# Reading the surface around an arginine: a minibinder for a DUF305 domain-containing protein

An arginine is the landmark of this site. It stands on a helical surface rich in methionine and alanine, a positive charge amid mostly greasy neighbors, and the binder meets it with both acids and aromatic rings. The target is a DUF305 domain-containing protein, and the chain shown may be one domain of it. The binder is a minibinder of 91 residues. All structures and outcomes here are computed, and however plausible the binding effects look, none has been measured.

Target sequence: MPAGDAPVAGMPAGDMPMGGMPQGSAHHGNNAGGMGAMMGMGGMDMETMPEHVQENMRRMMVTMPAMHDGMMNENADVAFACGMIAHHQGAIDMAEVLLEHGEDDQMRTLAQEIIDAQVGEIEQMTTWLAENAN

Starting binder sequence: ESRSERYLRDILLFVARFLHGEEAAEEVVRRLEEGAEFDELARVLHEGMSEKQRGFFAEYLEDLYEYQERRPDQEVVLAFVESYLRRYPPR

Predicted structure:
């Protein structure tokens, strides 16, 4: 499966919220789970990062803002679907980077299983949005 | 301000922070509050990037375009990406 080409087709017109990048992302010394600290490495030498790290960062820059935008919907069911579609695309992207660069059979098998399952879940949520988020 | 415009503002803020740090992000906020156009912010970001950062950013914008073109109501984001890549074509 090609990277960045995972199916996102079928998102409903006009009903999907779009919104912002994370504000208040972590600074140096923040908790290990801070996305800003991982992505906000301004002034760092990206040339020394492994290619898979650079690819993951680039793809995450697409889906993280979309996930945050989606989950801000005032309707909880719509927020879940919109946010989780973006979340799943991010997981698929990461799995595709693993398949491109990874060598471990167990992790490669898991990555493919993630792609297969989450493509289907994106289709389910997209269809639900088309029928229910007027 | 449309949702697509708001989303693009958030993207530009994120990119400024990612590539140039918190001081750059604060500058983007200041310019936006003063009414700067998206094309002006694009030029500021482009001029502030190294050649390698520009290559990374162009690839990012291509990925962003592919993701967003499948979604409704993203005309401002798509137009920005098209305009940026036309003005600053990758080598």
């Amino acid at each position: 499966m090609p990277a960045g080409d995972a199916p996102v087709a079928g998102m409903p017109a006009g009903d999907m919220p779009m919104g912002g990048m994370p504000q208040g992302s972590a600074h140096h010394g923040n908790n290990a789970g801070g996305m800003g600290a991982m992505m906000g490495m301004g002034g760092m030498d990206m040339e020394t990062m492994p290619e898979h790290v650079q690819e993951n960062m680039r793809r995450m820059m697409v889906t993280m803002p979309a996930m945050h935008d989606g989950m801000m919907n005032e309707n909880a069911d719509v927020a879940f679907a919109c946010g989780m579609i973006a979340h799943h695309q991010g997981a698929i992207d990461m799995a595709e980077v693993l398949l491109e660069h990874g060598e471990d059979d167990q992790m490669r098998t898991l990555a493919q299983e993630i792609i297969d399952a989450q493509v289907g879940e994106i289709e389910q949520m997209t269809t639900w949005l088309a029928e229910n988020a007027n | 301000e449309s949702r697509s415009e708001r989303y693009l503002r958030d993207i530009l803020l994120f990119v400024a922070r990612f590539l140039h740090g918190e001081e750059a992000a604060e500058e983007v906020v200041r310019r936006l509050e003063e009414g700067a156009e998206f094309d002006e912010l694009a030029r500021v970001l482009h001029e502030g990037m190294s050649e390698k950062q520009r290559g990374f950013f162009a690839e990012y914008l291509e990925d962003l375009y592919e993701y967003q073109e499948r979604r409704p109501d993203q005309e401002v984001v798509l137009a920005f990406v098209e305009s940026y890549l036309r003005r600053y074509p990758p080598r």

The arginine is the target's R58. In the starting design, binder residues E59 and D63 form salt bridges with it, while F56 and Y60 lie against it. These four sit on helix 4, where L64 and Y67 continue the contact along V62, A66 and Q89 of the target. Helix 1 of the binder supplies Y7, against P65, A66 and D69, and two phenylalanines, F14 and F18, among the target's methionines.

Each step below tries a set of replacements on the reference, the best design so far. A set is carried forward only if it is predicted to bind better than that reference.

## Step 1. Helix 4 and the tail

The replacements are F56→I + E59→F + R71→Y + Q74→F. In the reference, F56 packs against M46, R58 and M61 of the target, E59 pairs with R58, and R71 rests on M11. Q74, in the closing loop, has no steady contact.

The set is predicted to be strongly deleterious, and the reference stands. The model finds no reliable placement for this variant, so its contacts cannot be read. One likely contributor is F56→I, which gives up an aromatic ring that spans three target residues.

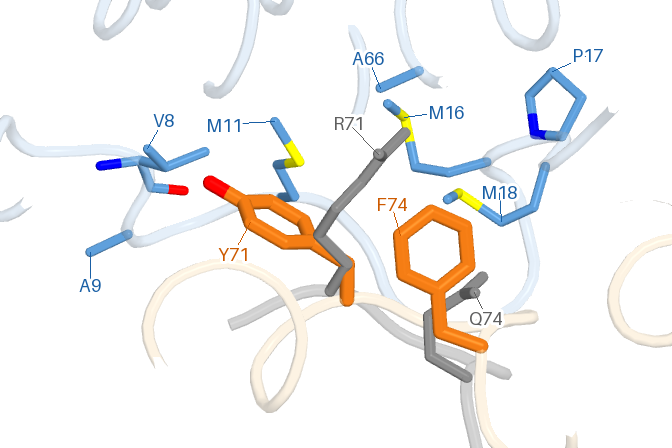
Close-up of R71→Y and Q74→F laid onto the earlier design's pose, near target residues M11, P17 and A66; the old side chains are gray, the new ones orange and the target's residues blue. Throughout, dashed lines are the polar contacts of just the one model drawn; the text follows the consensus of the predictions, so the two can differ.

## Step 2. Both helices, four positions

Here Y7→W + R17→K + E59→T + R70→W are tried together. Y7 packs on P65, A66 and D69, and its side chain hydrogen-bonds to the backbone of A66. R17 only grazes P22, Q23 and G42, R70 only grazes M11, and E59 holds its salt bridge with R58.

This is a far poorer predicted binder, so nothing is kept. No trustworthy bound arrangement emerges. The larger tryptophan may not fit where Y7 sat, though the other three changes could matter as much.

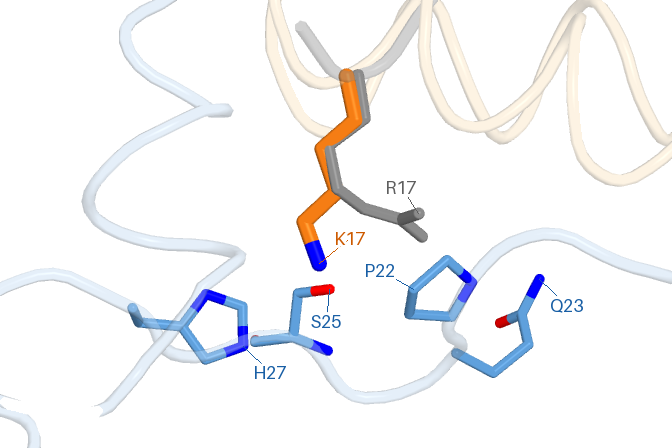
Close-up of R17→K laid onto the earlier design's pose, near target residues P22, Q23, S25 and H27.

## Step 3. Helix 1 and an acid on helix 4

The replacements are R3→W + D10→S + F14→I + D63→E. R3 and D10 make no steady contact. F14 sits among M21, M39 and M61, and D63 forms a salt bridge with R58.

The variant is predicted to bind much worse, and the reference is unchanged. Its pose is too uncertain to interpret. Since D63→E preserves the negative charge, the loss of the aromatic ring at 14 is a more natural suspect, but the set does not isolate it.

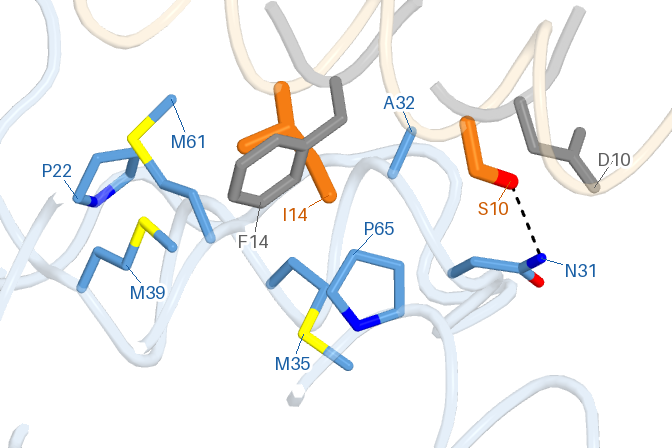
Close-up of F14→I and D10→S, near target residues A32, M35, M39, M61 and P65.

## Step 4. A lost hydroxyl

Now Y7→F + L13→D + E66→K + P72→I go in. Y7 has the contacts described in step 2, and P72 packs on the target's P12 and A13. L13 and E66 touch nothing steadily.

The set is predicted to weaken binding, plainly though not drastically, and is dropped. F7 still packs on P65, A66 and D69 but has no hydroxyl with which to hydrogen-bond. I72 loses its predecessor's contacts, while D13 gains G33 and F18 gains G40 as the pose shifts. The gains apparently do not cover the losses.

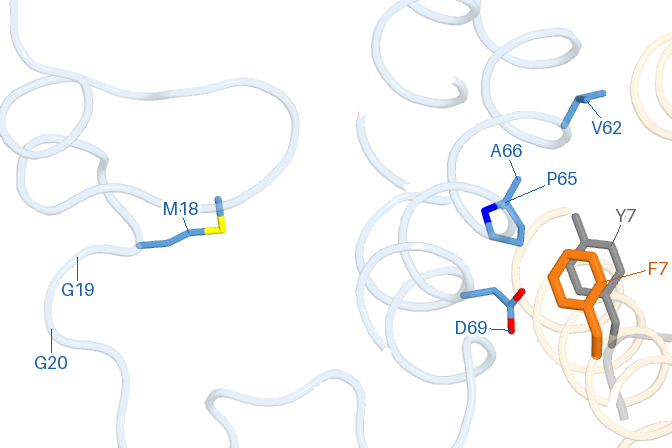
Close-up of Y7→F, near target residues V62, P65, A66 and D69.

## Step 5. An acid and a proline on helix 1

This step combines Y7→D + L12→P + R17→K + P72→T. Y7 and P72 hold their usual places on the target, R17 grazes the loop near P22, and L12 has no steady contact.

Binding is predicted to weaken sharply, and the reference remains. The model offers no dependable pose. Proline is a poor fit within a helix, so L12→P may disturb helix 1 itself; D7 would also bring a negative charge toward D69.

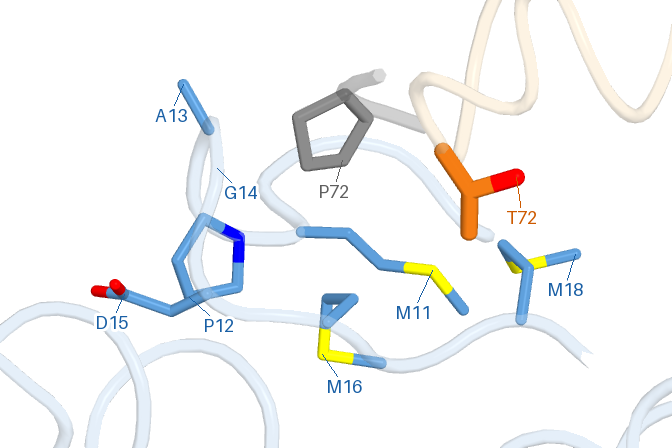
Close-up of P72→T laid onto the earlier design's pose, near target residues M11, P12, A13 and M16.

## Step 6. Trimming an arginine

The replacements are L12→I + L13→H + R71→S. Neither leucine has a steady contact, and R71 packs on M11.

The result is predicted to be neutral, and the reference is retained. S71 no longer holds M11, and the pose shifts, yet little is lost overall. The contact between R71 and M11 therefore seems to contribute little, at least in this combination.

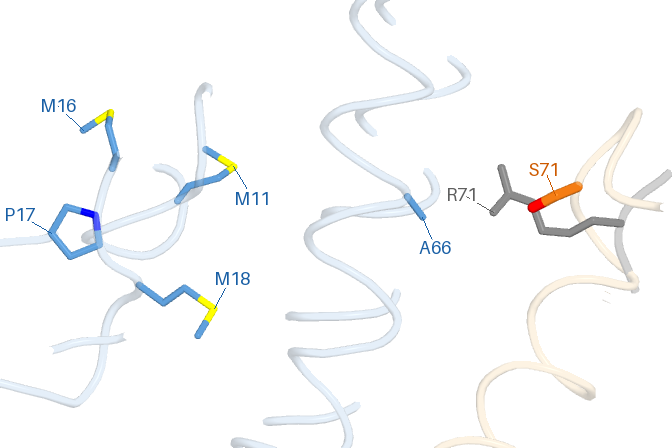
Close-up of R71→S, near target residues M11, M16, P17 and A66.

## Step 7. Two tryptophans

Y7→F + D10→W + Y67→W are introduced. Y7 packs on P65, A66 and D69 with its hydrogen bond to A66, D10 is free of steady contacts, and Y67 packs on V62, A66 and Q89.

The variant is expected to be a much weaker binder and is not adopted. W10 picks up M11, M18 and P65, and W67 adds A86 to its old partners, but F7 keeps only P65. Counting contacts would not foretell so large a loss; perhaps the bulky rings displace the helix around position 7.

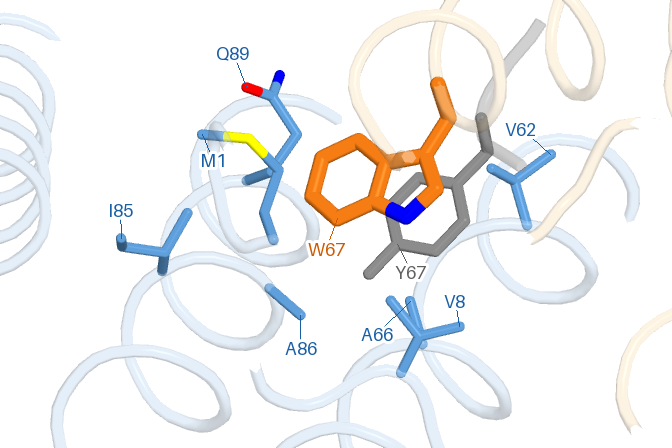
Close-up of Y67→W, near target residues V62, A66, I85, A86 and Q89.

## Step 8. Removing an aromatic and two acids

The set is I11→L + F18→I + E59→Y + D63→G. F18 packs on M39, M57 and M61, while E59 and D63 both pair with R58. I11 has no steady contact.

It is predicted to be severely deleterious, leaving the reference in place, and no pose can be trusted. Both acids facing R58 disappear at once, which probably leaves its charge poorly matched.

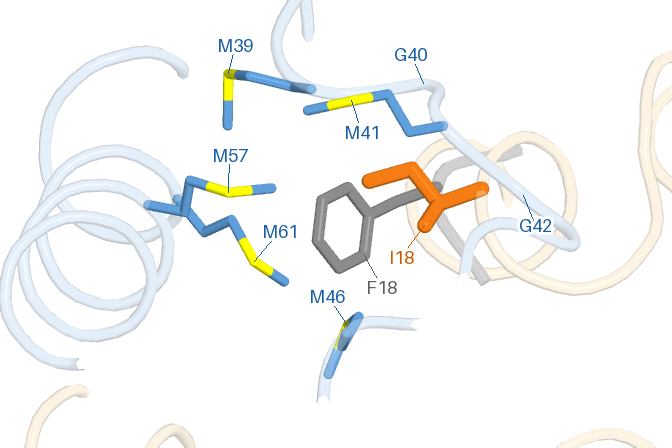
Close-up of F18→I laid onto the earlier design's pose, near target residues M39, M46, M57 and M61.

## Step 9. Leucine for phenylalanine

L19→F + F56→L + Q74→A are tried. L19 grazes G43, F56 spans M46, R58 and M61, and Q74 has no steady contact.

This is predicted to bind far worse than the reference, which is kept. L56 holds only M46, and Y60 also comes away from R58. F19 merely grazes M61 in addition to G43, while Y67 gains I85 and A86. The smaller, non-aromatic leucine probably cannot cover what F56 covers.

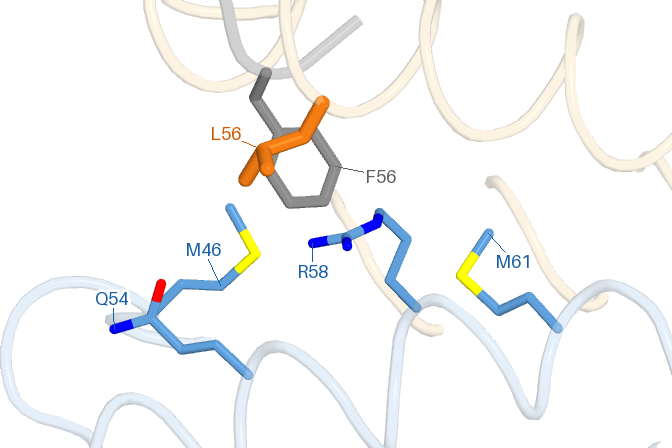
Close-up of F56→L, near target residues M46, Q54, R58 and M61.

## Step 10. A charge in place of a tyrosine

The replacements are R3→A + E22→A + E66→L + Y67→R. Y67 packs on V62, A66 and Q89, E22 grazes H27, and R3 and E66 have no steady contact.

A large loss is predicted: the variant is a much poorer predicted binder and is set aside, with no reliable pose to examine. Y67→R swaps an aromatic ring for a charged chain beside V62 and A66, a plausible source of trouble.

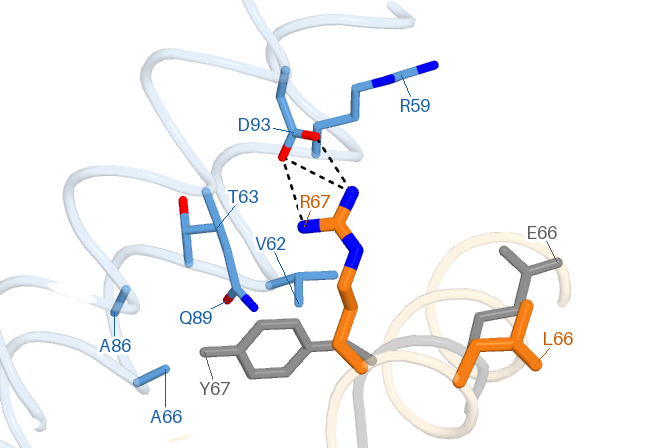
Close-up of Y67→R and E66→L, near target residues V62, A66, A86 and Q89.

## Step 11. Arginine among the methionines

Y7→F + D10→R + F14→R + Y60→F come next. Y7 and F14 keep their established contacts, Y60 packs on R58, M61 and V62, and D10 makes none that is steady.

The set is predicted to be highly deleterious, and the reference holds. F7 and F60 retain their packing partners, but R14 leaves the methionines for P65, and the binder settles in a different pose. A charged side chain is likely unwelcome where F14 sat.

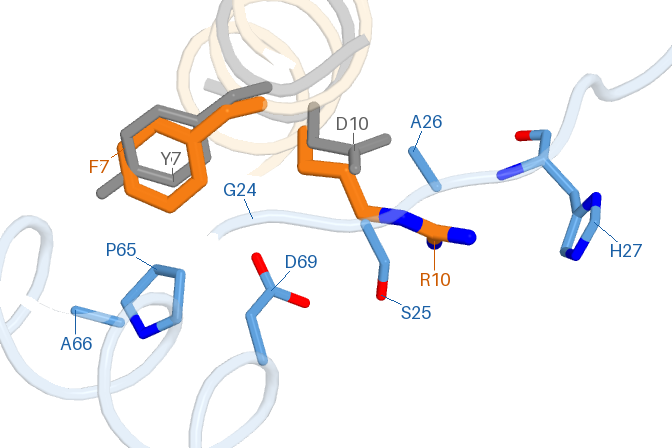
Close-up of Y7→F and D10→R, with the old binder laid onto the new pose, near target residues H27, P65, A66 and D69.

## Step 12. A shorter acid and a polar amide

The replacements are L13→F + E59→D + L64→N. L13 has no steady contact, E59 pairs with R58, and L64 packs on V62.

Predicted binding is far worse, so none of the three is kept. The pose is different. D59 touches R58 without a salt bridge, and N64 still reaches V62. Asparagine's polar group is probably a poorer partner for valine than leucine was, although the changed pose obscures each contribution.

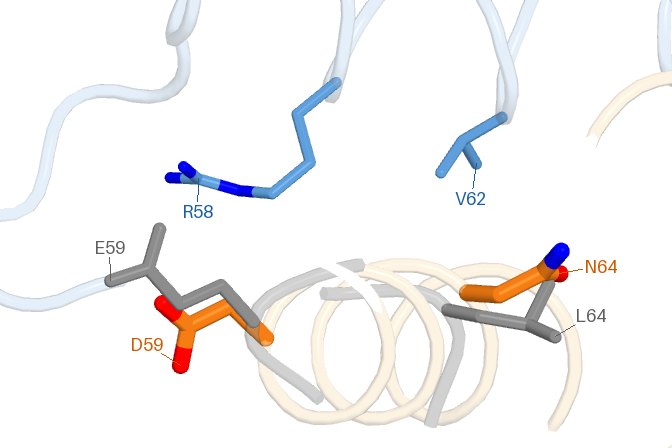
Close-up of L64→N and E59→D, near target residues R58 and V62.

## Step 13. A proline on helix 4

This set is Y7→L + F14→E + Y60→P + Q74→H. It alters three aromatic contacts: Y7 at P65, A66 and D69, F14 among the methionines, and Y60 against R58, M61 and V62. Q74 has no steady partner.

The variant is expected to be a far weaker binder, and the reference persists. The prediction yields no usable pose. Proline at 60 may disrupt the helix that carries much of the interface.

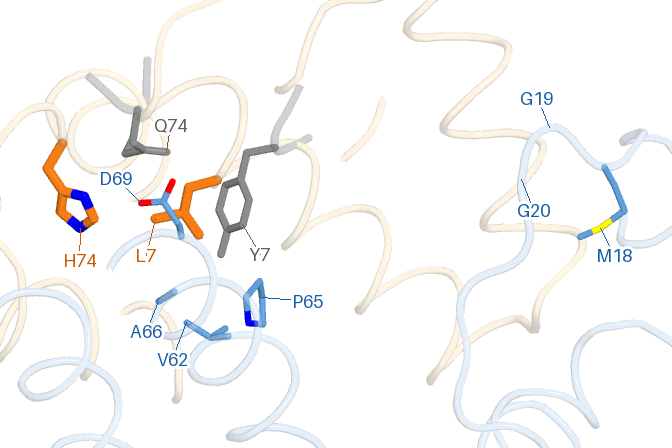
Close-up of Y7→L and Q74→H, near target residues V62, P65, A66 and D69.

## Step 14. Position 56 again

R3→A + L12→N + F56→L are combined. F56 packs on M46, R58 and M61; R3 and L12 lack steady contacts.

This is predicted to weaken binding greatly, and the reference carries on. No clear pose is available. As in step 9, leucine brings less surface than phenylalanine, and that may be part of the cause.

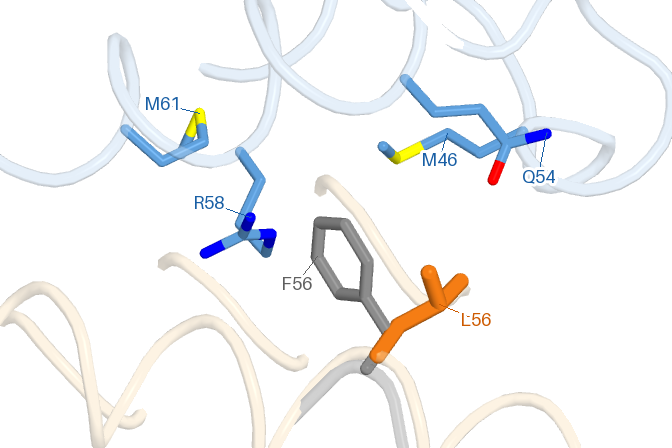
Close-up of F56→L with its neighboring target residues M46, Q54, R58 and M61.

## Step 15. Small residues and a longer acid

The replacements are V15→A + R17→S + D63→E. V15 grazes M61, R17 grazes P22, Q23 and G42, and D63 forms a salt bridge with R58.

The set is predicted to strengthen binding and becomes the new reference. E63 keeps the salt bridge and also packs on R58. S17 now grazes G36 and G40, I11 reaches P65, and K52 reaches M46, though F14 loses M61. The longer acid may meet R58 more fully, but D63→E also appeared in the losing set of step 3, so it cannot claim the gain alone.

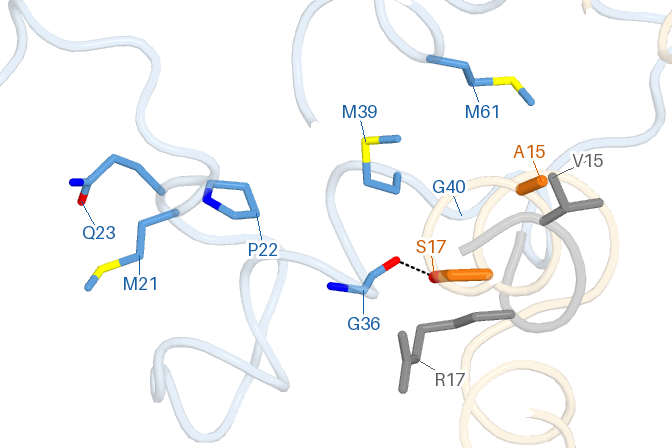
Close-up of R17→S and V15→A, near target residues P22, G36, M39, G40 and M61.

## Step 16. Tyrosine at the end of helix 4

On the new reference, I11→T + R71→Y + P72→G + D73→N are made. I11 packs on P65, and R71 now only grazes A66 and D69. P72 and D73 have no steady contact.

This version is predicted to bind better still, and all four replacements are carried forward. Y71 packs on I85, Q89, I122 and T126 and hydrogen-bonds to Q89. Elsewhere D10 gains A32, L13 gains G33 and F14 gains G36, while K52 loses M46. A tyrosine can offer both a ring and a hydroxyl here, which likely helps, though the three companion changes share the result.

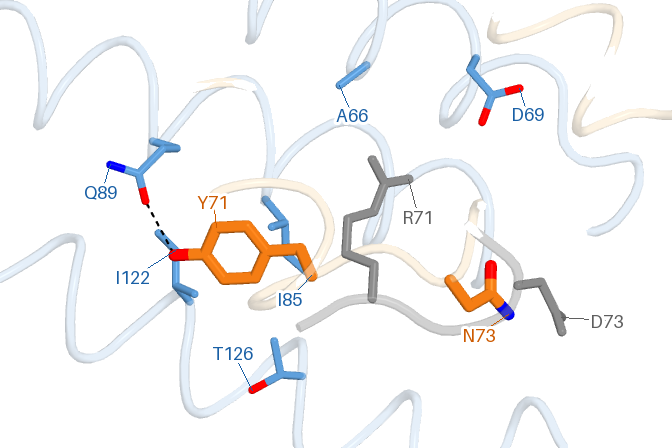
Close-up of R71→Y and D73→N, near target residues I85, Q89, I122 and T126.

## Step 17. Reversing a charge

H20→L + E59→K + Y60→L + Q74→A are tested. H20 grazes G42 and G43, E59 pairs with and packs on R58, Y60 packs on R58, M61 and V62, and Q74 grazes D69.

The set is predicted to be neutral, so the reference does not change. K59 still lies against R58 but loses the salt bridge, and L60 loses V62. R3 gains D69 and F18 gains M49, while L13 leaves G33. The acid at 63 may soften the effect of the reversed charge.

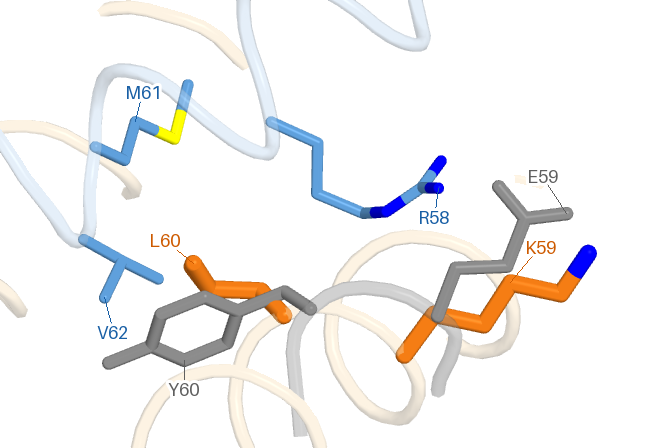
Close-up of Y60→L and E59→K, near target residues R58, M61 and V62.

## Step 18. Four contact residues at once

The replacements are Y7→H + F14→M + F56→I + Y71→N. Y7 packs on P65, A66 and D69. F14 now reaches A32, M35, G36, M61, M64 and P65, F56 spans M46, Q54, R58 and M61, and Y71 holds the contacts gained in step 16.

Binding is predicted to be far worse, and the set is rejected. H7 keeps its partners and M14 most of its own, but I56 has no steady contact and N71 keeps only I85. Losing two aromatic rings on helix 4 probably costs more than the new contacts of R3 and Q74 with D69 return.

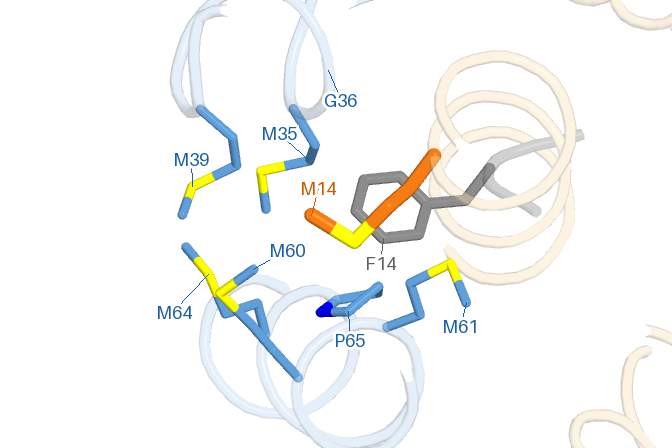
Close-up of F14→M, near target residues M35, G36, M61, M64 and P65.

## Step 19. An acid facing an acid

E5→L + Y7→E + F14→M are made together. E5 has no steady contact, while Y7 and F14 pack as in step 18.

The variant is a plainly poorer predicted binder, and the reference is kept. E7 sits near D69, and M14 holds only A32, M61 and P65. The salt bridge between the binder's R3 and D69 is also lost. Two negative charges close together probably repel, which fits E7's poor showing.

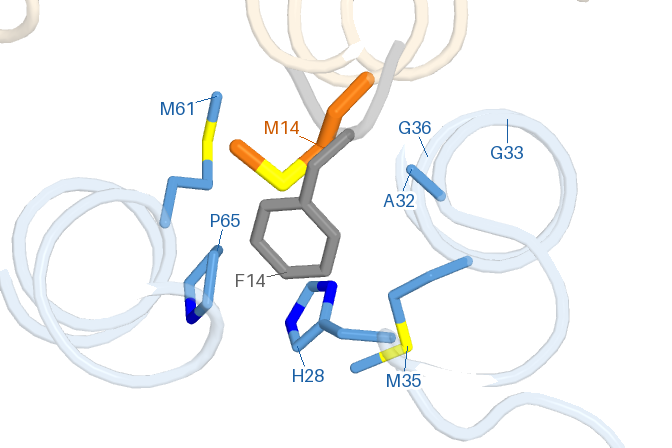
Close-up of F14→M, near target residues A32, M35, G36, M61 and P65.

## The final design

The overall best is the design from step 16. It differs from the start by I11→T, V15→A, R17→S, D63→E, R71→Y, P72→G and D73→N, and is predicted to bind better than the start.

Final binder sequence: ESRSERYLRDTLLFAASFLHGEEAAEEVVRRLEEGAEFDELARVLHEGMSEKQRGFFAEYLEELYEYQERYGNQEVVLAFVESYLRRYPPR

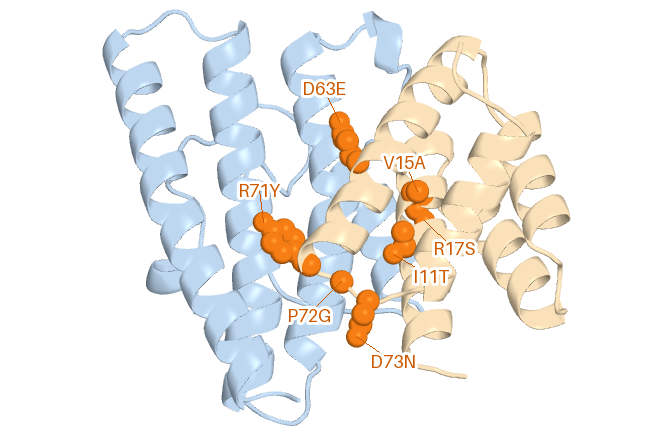
The whole final complex, with the target pale blue, the binder pale orange, and the side chains that differ from the start shown as orange spheres.

## What this target wants from a binder

The predictions favor an aromatic strip on helix 4 with acids beside it. Phenylalanine at 56 is the clearest case: every set replacing it with isoleucine or leucine is predicted to do far worse, though always with other changes. Tyrosine at 67 and leucine at 64 suit the ground around V62, and the few alternatives tried there all sit in losing sets.

For R58, the predictions favor glutamate at 63, which keeps the salt bridge and adds packing. Glutamate at 59 is a sensible partner but not a proven necessity, since lysine there belongs to a neutral set. The same set shows that leucine at 60 can be tolerated; proline there is best avoided.

At 71, tyrosine is favored for its reach to I85, Q89, I122 and T126, with the caution that it also appeared in the losing set of step 1. On helix 1, the safest choices are tyrosine at 7, near P65, A66 and D69, and phenylalanine at 14, among alanine, glycine and methionine. No replacement at either position appears in a winning set, but none was tested alone. An acid at 7 is especially doubtful beside D69, where the arginine at 3 is better matched. Small residues at 15 and 17 are compatible with the best design.

What to avoid, then, is shrinking the aromatic residues, placing charge where F14 packs, and putting proline inside the helices.